The target is an ASCH domain-containing protein from Candidatus Kaiserbacteria.

Target sequence: MATHNLGVKWFLLDSLRSGRKDLEIRVRGRYIDSIHEGDTIIFNGREQRRVKKISHFASFDSAVTGESVKRIAPGRSRNATISFLRELHGRQEQRGVVVFELEMLGPPMAETGG

Starting antibody Fv, numbered sequentially along each chain: VH: EVQLQQSGPELVQPGASVKISCKTSGYSLTKSSMHWVKQSHGKSLEWIGGIFQVFDIISYKQSFKDKATLTVDKSSSTAYMELNSLTSEDSAVYYCATNGLAYWGQGTLVTVSA VL: DILLTQSPAILSVSPGERVSFSCRASQSVEDFNHWFQQRINGSPRLLIEYVDLSASGIPSRFSGSGSGTDFTLTINSVESEDIADYYCQQNIYDEVTFGSGTKLEIK

Predicted structure:
């Protein structure tokens, strides 16, 4: 169980903090491929999340849907989100796309109460 | 082919302002970012800021936030950077560059006379 | 602020030698590491993007490697036209930073 650092643009940070953004989309690469389910990600040196699930896709077109965009970039359109991701990641999209499903590292919850 | 053509050299007085243009061809300023970089003589490259048009975002390096103003005229495919309150420390070559800094203009020399 | 430390400041090599440039980030930049060449009187030129992806038109003798905080640019057989300054760059967050550069000299 490891800890990793990722960066998100500031305009996504509020939605990440609130939990509205709980999917982080990346391209494959040496650093990204070292992140596994159960690991902790620290976003922008501050926001901690656990990797709940990792999903793989051939491209941003397949990974970003009308439904997933609401969790990747809340309030942004699918097409604008894909355009932004392609601008950010360039030709790395050829390596393949991964989506990290994130969960909060909050205080102990009553989920056992049962 | 992507080409970036910058305006010519400027010799200016301290305290003045200068506006540098960067005309693009083969590159869409409506869908893609434009960046500006400073290089003082004999020194490293220093990123000033960038415009991400698809999300209406302008980012500045903190040290340039009150020095530089970045704009884009989509109709003429031209990006601009205005530098205000010039001092001798602003004497440098200024570059525009596309997303990922993949293509660069030829540079604009700004000389602030003593 | 993410500091990129390049070492050494100057590399002096003979033609045909293999040379490596080092770039260390003060914190992880993931795979958002890029390399630039700047010849005297020239604009910077992108060589390698995203750690190991060669930019358009870049000779195969240039390669990149690394991840996270440690990155390397390699020229496997230096040619005289490779005399230049080399910069690493990161863009993981909203601000972009460059290393201080390494000057390549040919003996």

All structures and binding effects described here are model predictions, not experimental findings.

Engineered into the starting design, heavy-chain F52P and light-chain N91D are predicted to preserve binding. Heavy-chain F52, in CDR-H2, only grazes target E87, and light-chain N91, in CDR-L3, only grazes target K9. Neither replacement makes a steady contact, so little seems to be lost or gained. The starting design remains the running best.

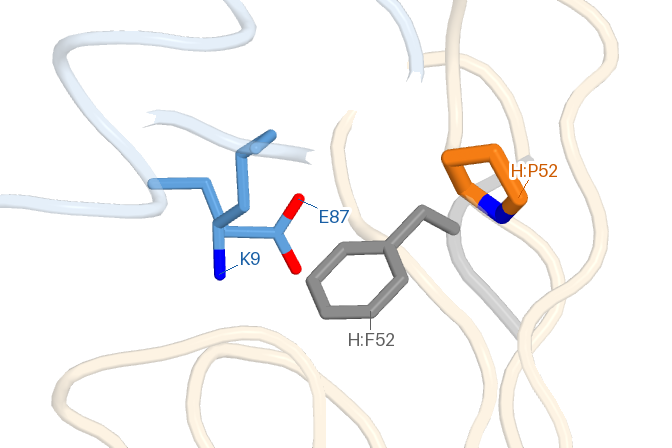
Heavy-chain F52P with target K9 and E87; close-ups show the old side chain in gray, the new one in orange and target residues in blue. Each close-up shows one of several predicted models, with close polar atoms joined by dashes; some don't hold up in repeat predictions, and the text doesn't count them.

Predicted affinity after heavy-chain I57V and light-chain Y93L is improved. In CDR-H2, isoleucine packs against target F11, while the smaller valine meets both W10 and F11, suggesting a better fit to this aromatic pair. In CDR-L3, leucine keeps the tyrosine's packing on target G7 and its backbone hydrogen bond to K9. Their separate contributions are unknown, and both enter the running best.

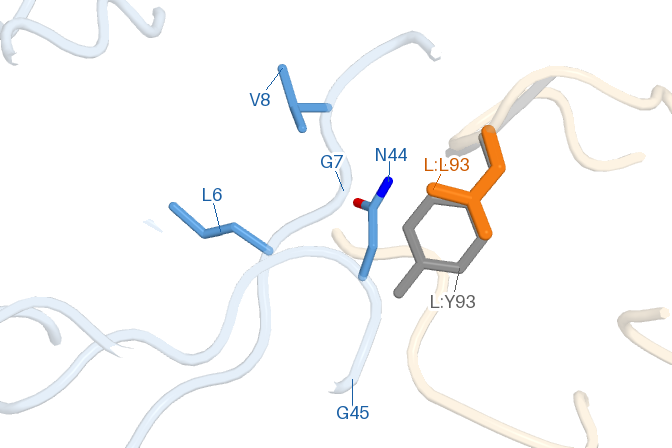
Light-chain Y93L beside target L6, G7 and V8.

The next step, heavy-chain S59V with light-chain S28P and E30P, seems not to matter for predicted binding. Heavy-chain V59 trades a hydrogen bond to target W10 for packing on W10 and F11. In CDR-L1, P28 exchanges a hydrogen bond to target Y31 for packing on N5, while P30 gives up a salt bridge to target R26 and contacts with L6 and G7. New packing may offset the polar losses. The running best is unchanged.

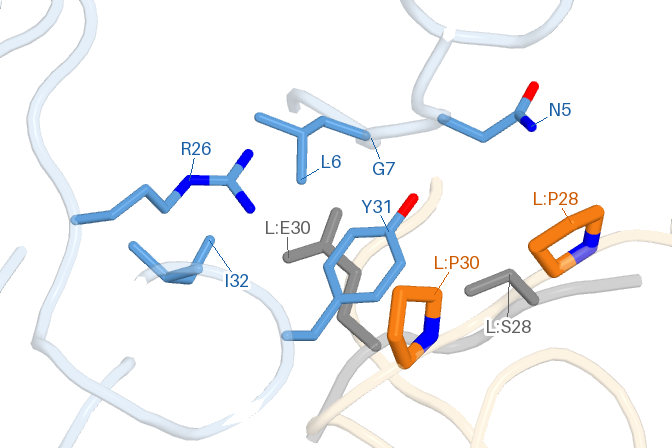
Light-chain E30P and S28P near target N5, G7, R26 and Y31.

Modeled next are heavy-chain K31Q and F55V with light-chain A55E, and they appear to impair binding. Heavy-chain F55, in CDR-H2, packs against target F11, R76, A80, T81 and F84. Valine keeps the backbone hydrogen bond to R76 but packs only on F11 and F84. That shrinkage is the likeliest cost, since heavy-chain position 31 stays peripheral and light-chain E55 gains a salt bridge to target R91. The set is dropped.

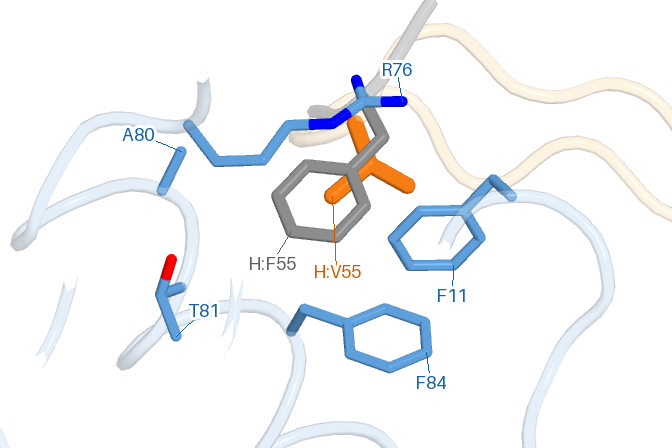
Heavy-chain F55V among target F11, R76, A80, T81 and F84.

Checked in silico, heavy-chain S32R and S33R in CDR-H1 look like a wash. Heavy-chain S33 hydrogen-bonds to target E87 through both backbone and side chain, and arginine loses both bonds. Its neighbor R32 gains packing on target E87, perhaps in compensation, but neither arginine forms a salt bridge. Neither is kept.

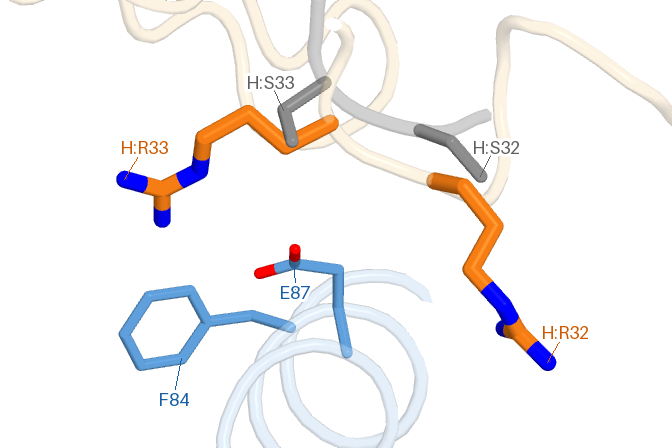
Heavy-chain S33R and S32R near target F84 and E87.

The expectation for heavy-chain F55Y with light-chain D52E and S54M is that binding stays unchanged. Tyrosine retains the phenylalanine's packing and adds a hydrogen bond to target T81. In CDR-L2, E52 keeps the salt bridge to target R95, and M54 keeps a bond to target R91 that needs only the backbone. With the existing contacts largely reproduced, the running best stands.

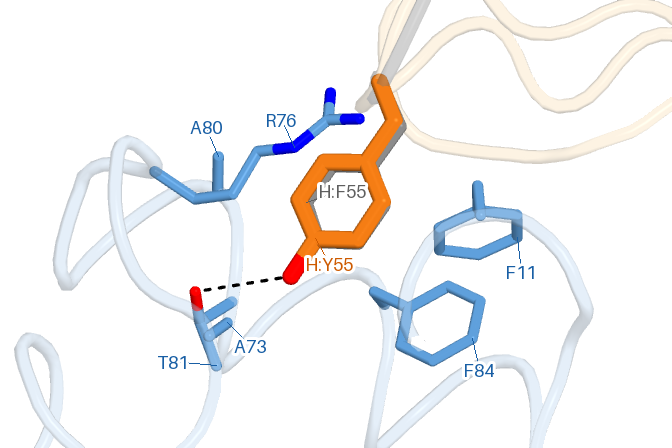
Heavy-chain F55Y among target F11, R76, A80, T81 and F84.

Introduced together, heavy-chain V54P and light-chain I92L tighten predicted binding greatly. The direct contacts do not explain this: proline packs on target A80 but loses S83, and leucine leaves target G7 and only brushes K9. Elsewhere, heavy-chain F52 gains packing on target S83, and heavy-chain N99 gains a hydrogen bond to the backbone of target E87. Proline may steady CDR-H2 in a useful shape, though neither substitution is tested alone. Both are carried forward.

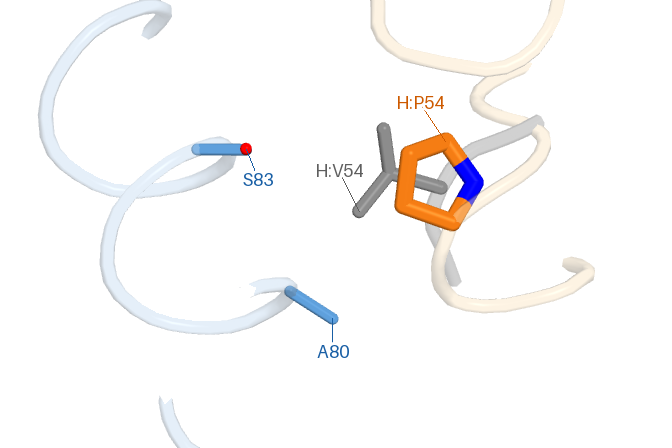
Heavy-chain V54P beside target A80 and S83.

Computed affinity after heavy-chain S33T and light-chain S54M is essentially unchanged. Threonine retains a hydroxyl and both hydrogen bonds to target E87, while methionine again keeps the backbone bond to target R91. Other contacts with target E87 shift from heavy-chain F52 and N99 to heavy-chain S32 and G100, apparently an even exchange. Neither substitution is adopted.

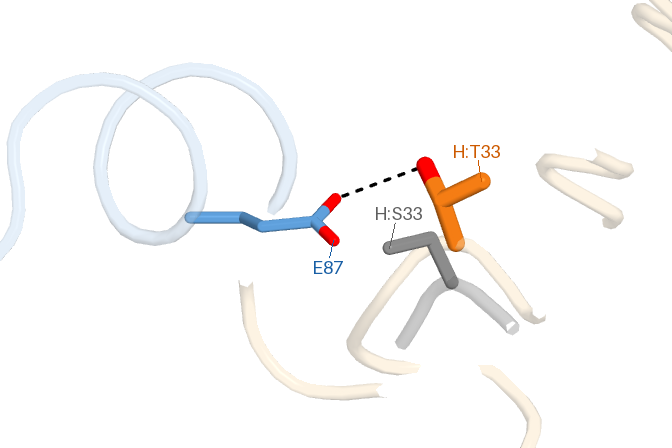
Heavy-chain S33T beside target E87.

The pairing of heavy-chain F52L and light-chain L53E seems to hurt predicted binding. Heavy-chain F52 now lies against target S83, F84 and E87, where leucine finds no steady contact. In CDR-L2, glutamate replaces packing on target R91 with salt bridges to R91 and R95. These exposed charge pairs may be too little to repay the lost aromatic packing, and the pair is discarded.

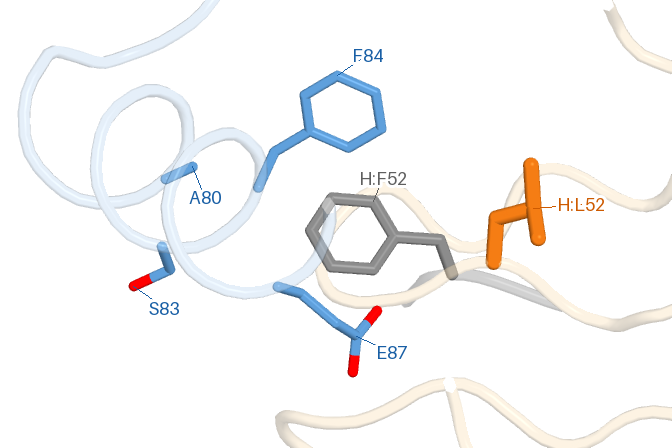
Heavy-chain F52L near target S83, F84 and E87.

Heavy-chain N99D and light-chain L92F are modeled next, and appear to leave binding unaffected. In CDR-H3, aspartate loses the asparagine's hydrogen bond and packing with target E87 and puts a like charge beside it. Light-chain F92 gains packing on target L6 and G7, so a penalty and a gain may cancel. The running best stays as it is.

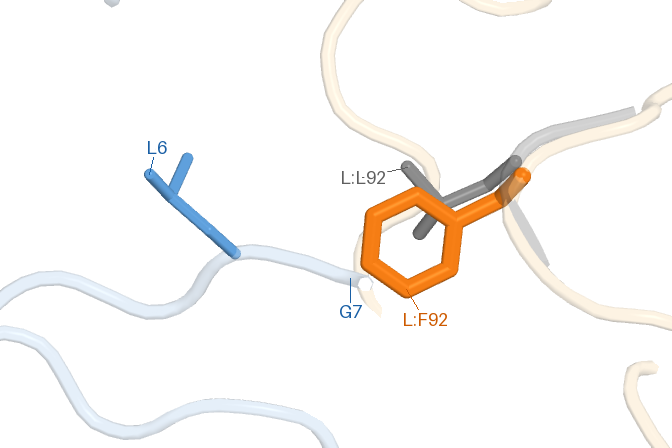
Light-chain L92F beside target L6 and G7.

Examined in silico, heavy-chain S33E with F55Y looks like a downgrade. Tyrosine makes the same contacts as in its earlier, neutral step, which directs suspicion to heavy-chain E33. It loses both hydrogen bonds to target E87 and brings two carboxylates together. Because arginine also lost those bonds without a net penalty, repulsion is the more plausible cause. Both substitutions are left behind.

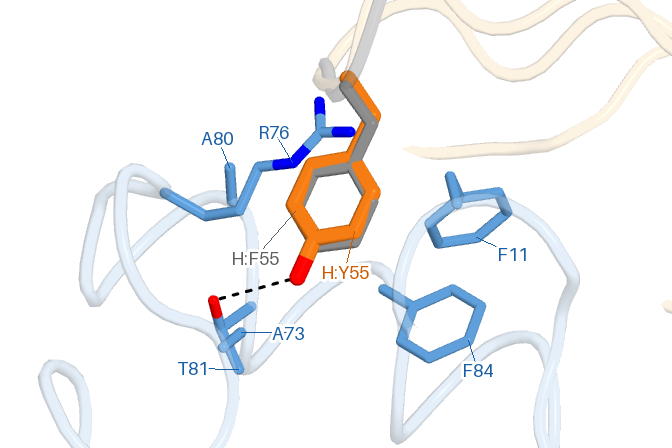
Heavy-chain F55Y among target F11, R76, A80, T81 and F84.

The forecast for heavy-chain K31E and F52L with light-chain L53E is much weaker binding. Heavy-chain L52 again has no steady contact, and heavy-chain F55 loses its backbone bond to target R76. Light-chain E53 forms a salt bridge to target R91 and a hydrogen bond to Q92. Heavy-chain E31 only brushes target E87, but replacing a positive charge with a negative one there may deepen the loss seen with the other two substitutions. None is retained.

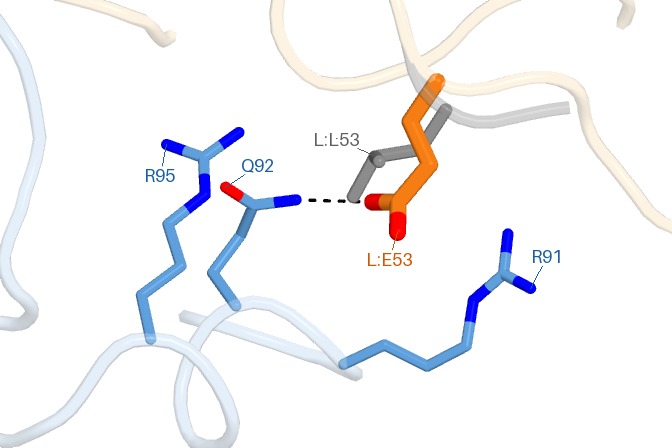
Light-chain L53E near target R91, Q92 and R95.

Built into the running best, heavy-chain N99K with light-chain D31N and E95P is predicted to tighten binding. Lysine makes only slight contact with target E87, though its charge may suit that neighborhood, and heavy-chain G100 now bonds to E87 through its backbone. In CDR-L1, N31 swaps a salt bridge to target R95 for a hydrogen bond to Q92. Light-chain position 95 has no steady contact before or after. Light-chain F32 and Y50 gain packing on target H89 and L88 respectively, hinting at better seating, although heavy-chain F52 stops packing on target E87. All three substitutions are carried forward, with the credit undivided.

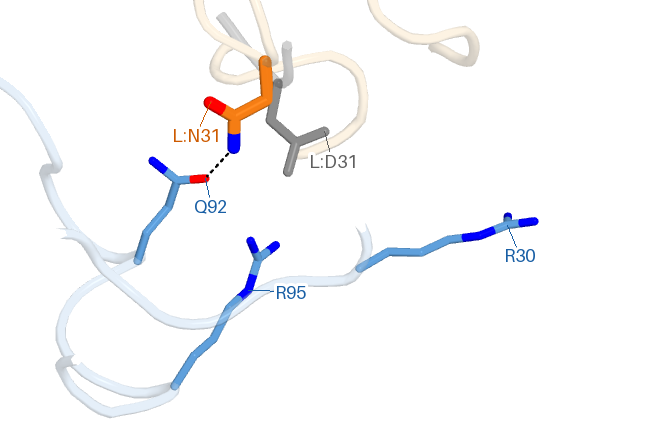
Light-chain D31N near target R30, Q92 and R95.

Modeled affinity after light-chain N33L and L53E is about the same. Light-chain position 33 makes no steady contact with either side chain. Light-chain L53 now only skims the target, whereas glutamate hydrogen-bonds to target Q92 and forms a salt bridge to R95. The cost of shedding water from these polar groups may cancel the benefit. The running best is retained.

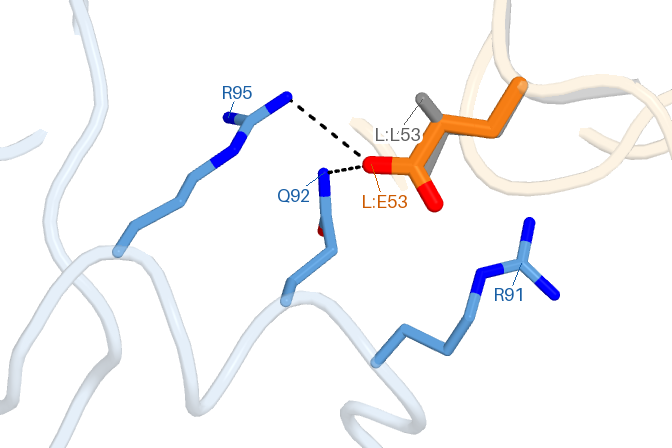
Light-chain L53E beside target R91, Q92 and R95.

Combining heavy-chain S32N with light-chain L53E seems to make no difference to predicted binding. Asparagine, like serine, hardly reaches target E87, and glutamate again engages target Q92 and R95. Heavy-chain Y27 gains a hydrogen bond to target E87 as heavy-chain G100 loses one, while light-chain Y50 trades some packing for a hydrogen bond. The exchanges appear to balance, and the pair is set aside.

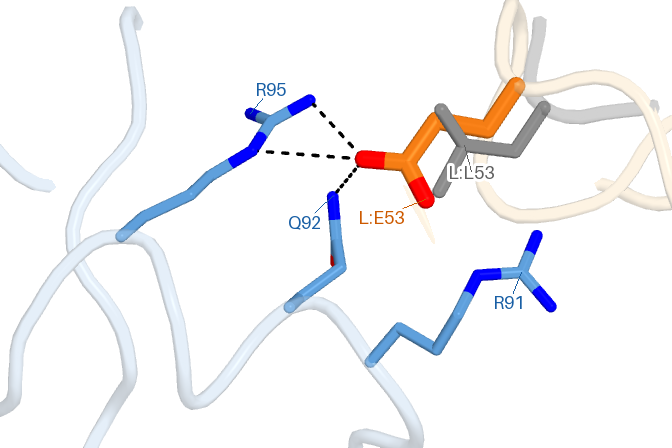
Light-chain L53E with target R91, Q92 and R95.

The following step models heavy-chain K31E and S32N with light-chain L53E, and binding appears unaffected. Light-chain E53 repeats its bonds to target Q92 and R95. Heavy-chain E31 merely grazes target S83 and no longer touches E87, which may explain why the charge reversal is tolerated here. Nothing is carried forward.

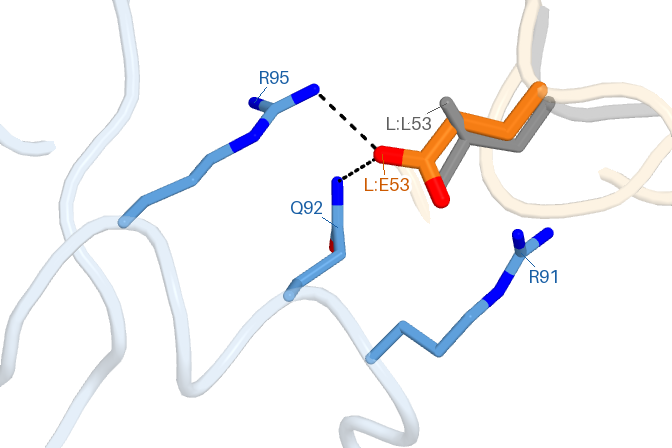
Light-chain L53E facing target R91, Q92 and R95.

Assessed in silico, light-chain E30G and Y50P look like a severe downgrade. Glycine gives up packing on target L6, a hydrogen bond to G7 and the salt bridge to R26. In CDR-L2, Y50 packs on target L88, H89, G90 and Q92 and hydrogen-bonds to the backbone of L88 and G90; proline offers only a backbone bond to Q92. Losing the tyrosine probably matters more, since light-chain E30P shed similar contacts to E30G in a neutral step. Both substitutions are rejected.

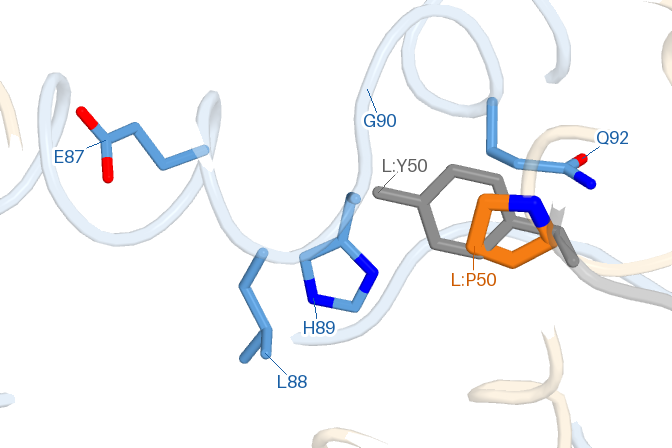
Light-chain Y50P beside target L88, H89, G90 and Q92.

The prediction for heavy-chain F52L and light-chain L53E on the present running best is that binding is unchanged. This time leucine finds packing on target F11 and F84, replacing the phenylalanine's contacts with S83 and F84. Glutamate engages target R91 and Q92. The same pair was unfavorable when leucine had no steady partner, so its effect seems to depend on the surrounding fit. It is not adopted.

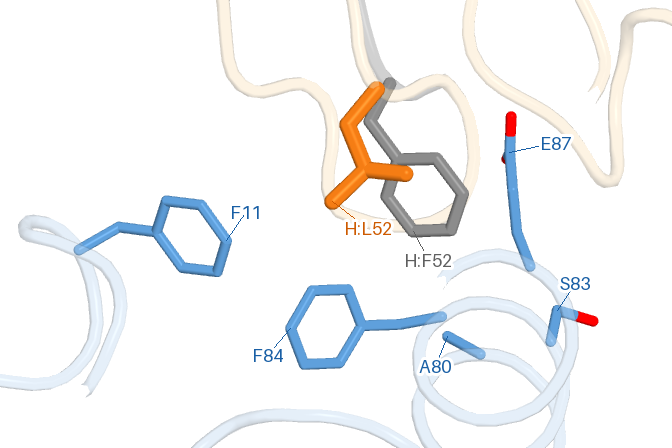
Heavy-chain F52L among target F11, S83, F84 and E87.

The best design overall carries heavy-chain V54P, I57V and N99K with light-chain D31N, I92L, Y93L and E95P. It is predicted to bind far better than the start, with a confidently modeled interface.

Final sequence: VH: EVQLQQSGPELVQPGASVKISCKTSGYSLTKSSMHWVKQSHGKSLEWIGGIFQPFDVISYKQSFKDKATLTVDKSSSTAYMELNSLTSEDSAVYYCATKGLAYWGQGTLVTVSA VL: DILLTQSPAILSVSPGERVSFSCRASQSVENFNHWFQQRINGSPRLLIEYVDLSASGIPSRFSGSGSGTDFTLTINSVESEDIADYYCQQNLLDPVTFGSGTKLEIK

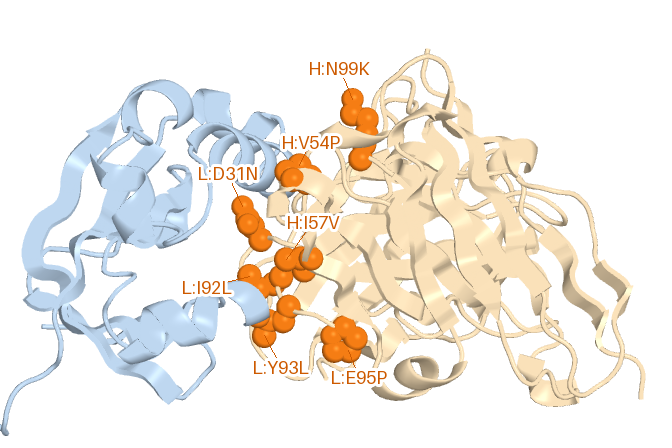
The final complex, with the target in pale blue, the binder in pale orange and side chains that differ from the start as orange spheres.

Against this target, the predictions favor two aromatic anchors: phenylalanine or tyrosine at heavy-chain 55, covering target F11 and the A80 to F84 helical face, and tyrosine at light-chain 50, against target L88 to Q92. Around them they favor nonpolar packing at heavy-chain 52, proline at heavy-chain 54, valine at heavy-chain 57 against target W10 and F11, and leucines at light-chain 92 and 93 against target G7, although these residues are all judged in combinations.

At target E87, the modeled interface accommodates serine or threonine at heavy-chain 33, with lysine nearby at heavy-chain 99. The best design also pairs light-chain N31 with target Q92, and light-chain E30, E49 and D94 with target R26, R91 and K9 respectively. Extra salt bridges to target R91 and R95 bring no evident predicted gain. The predictions argue against shrinking either aromatic anchor, leaving heavy-chain 52 without a packing partner once it has one, or placing glutamate at heavy-chain 33 beside target E87.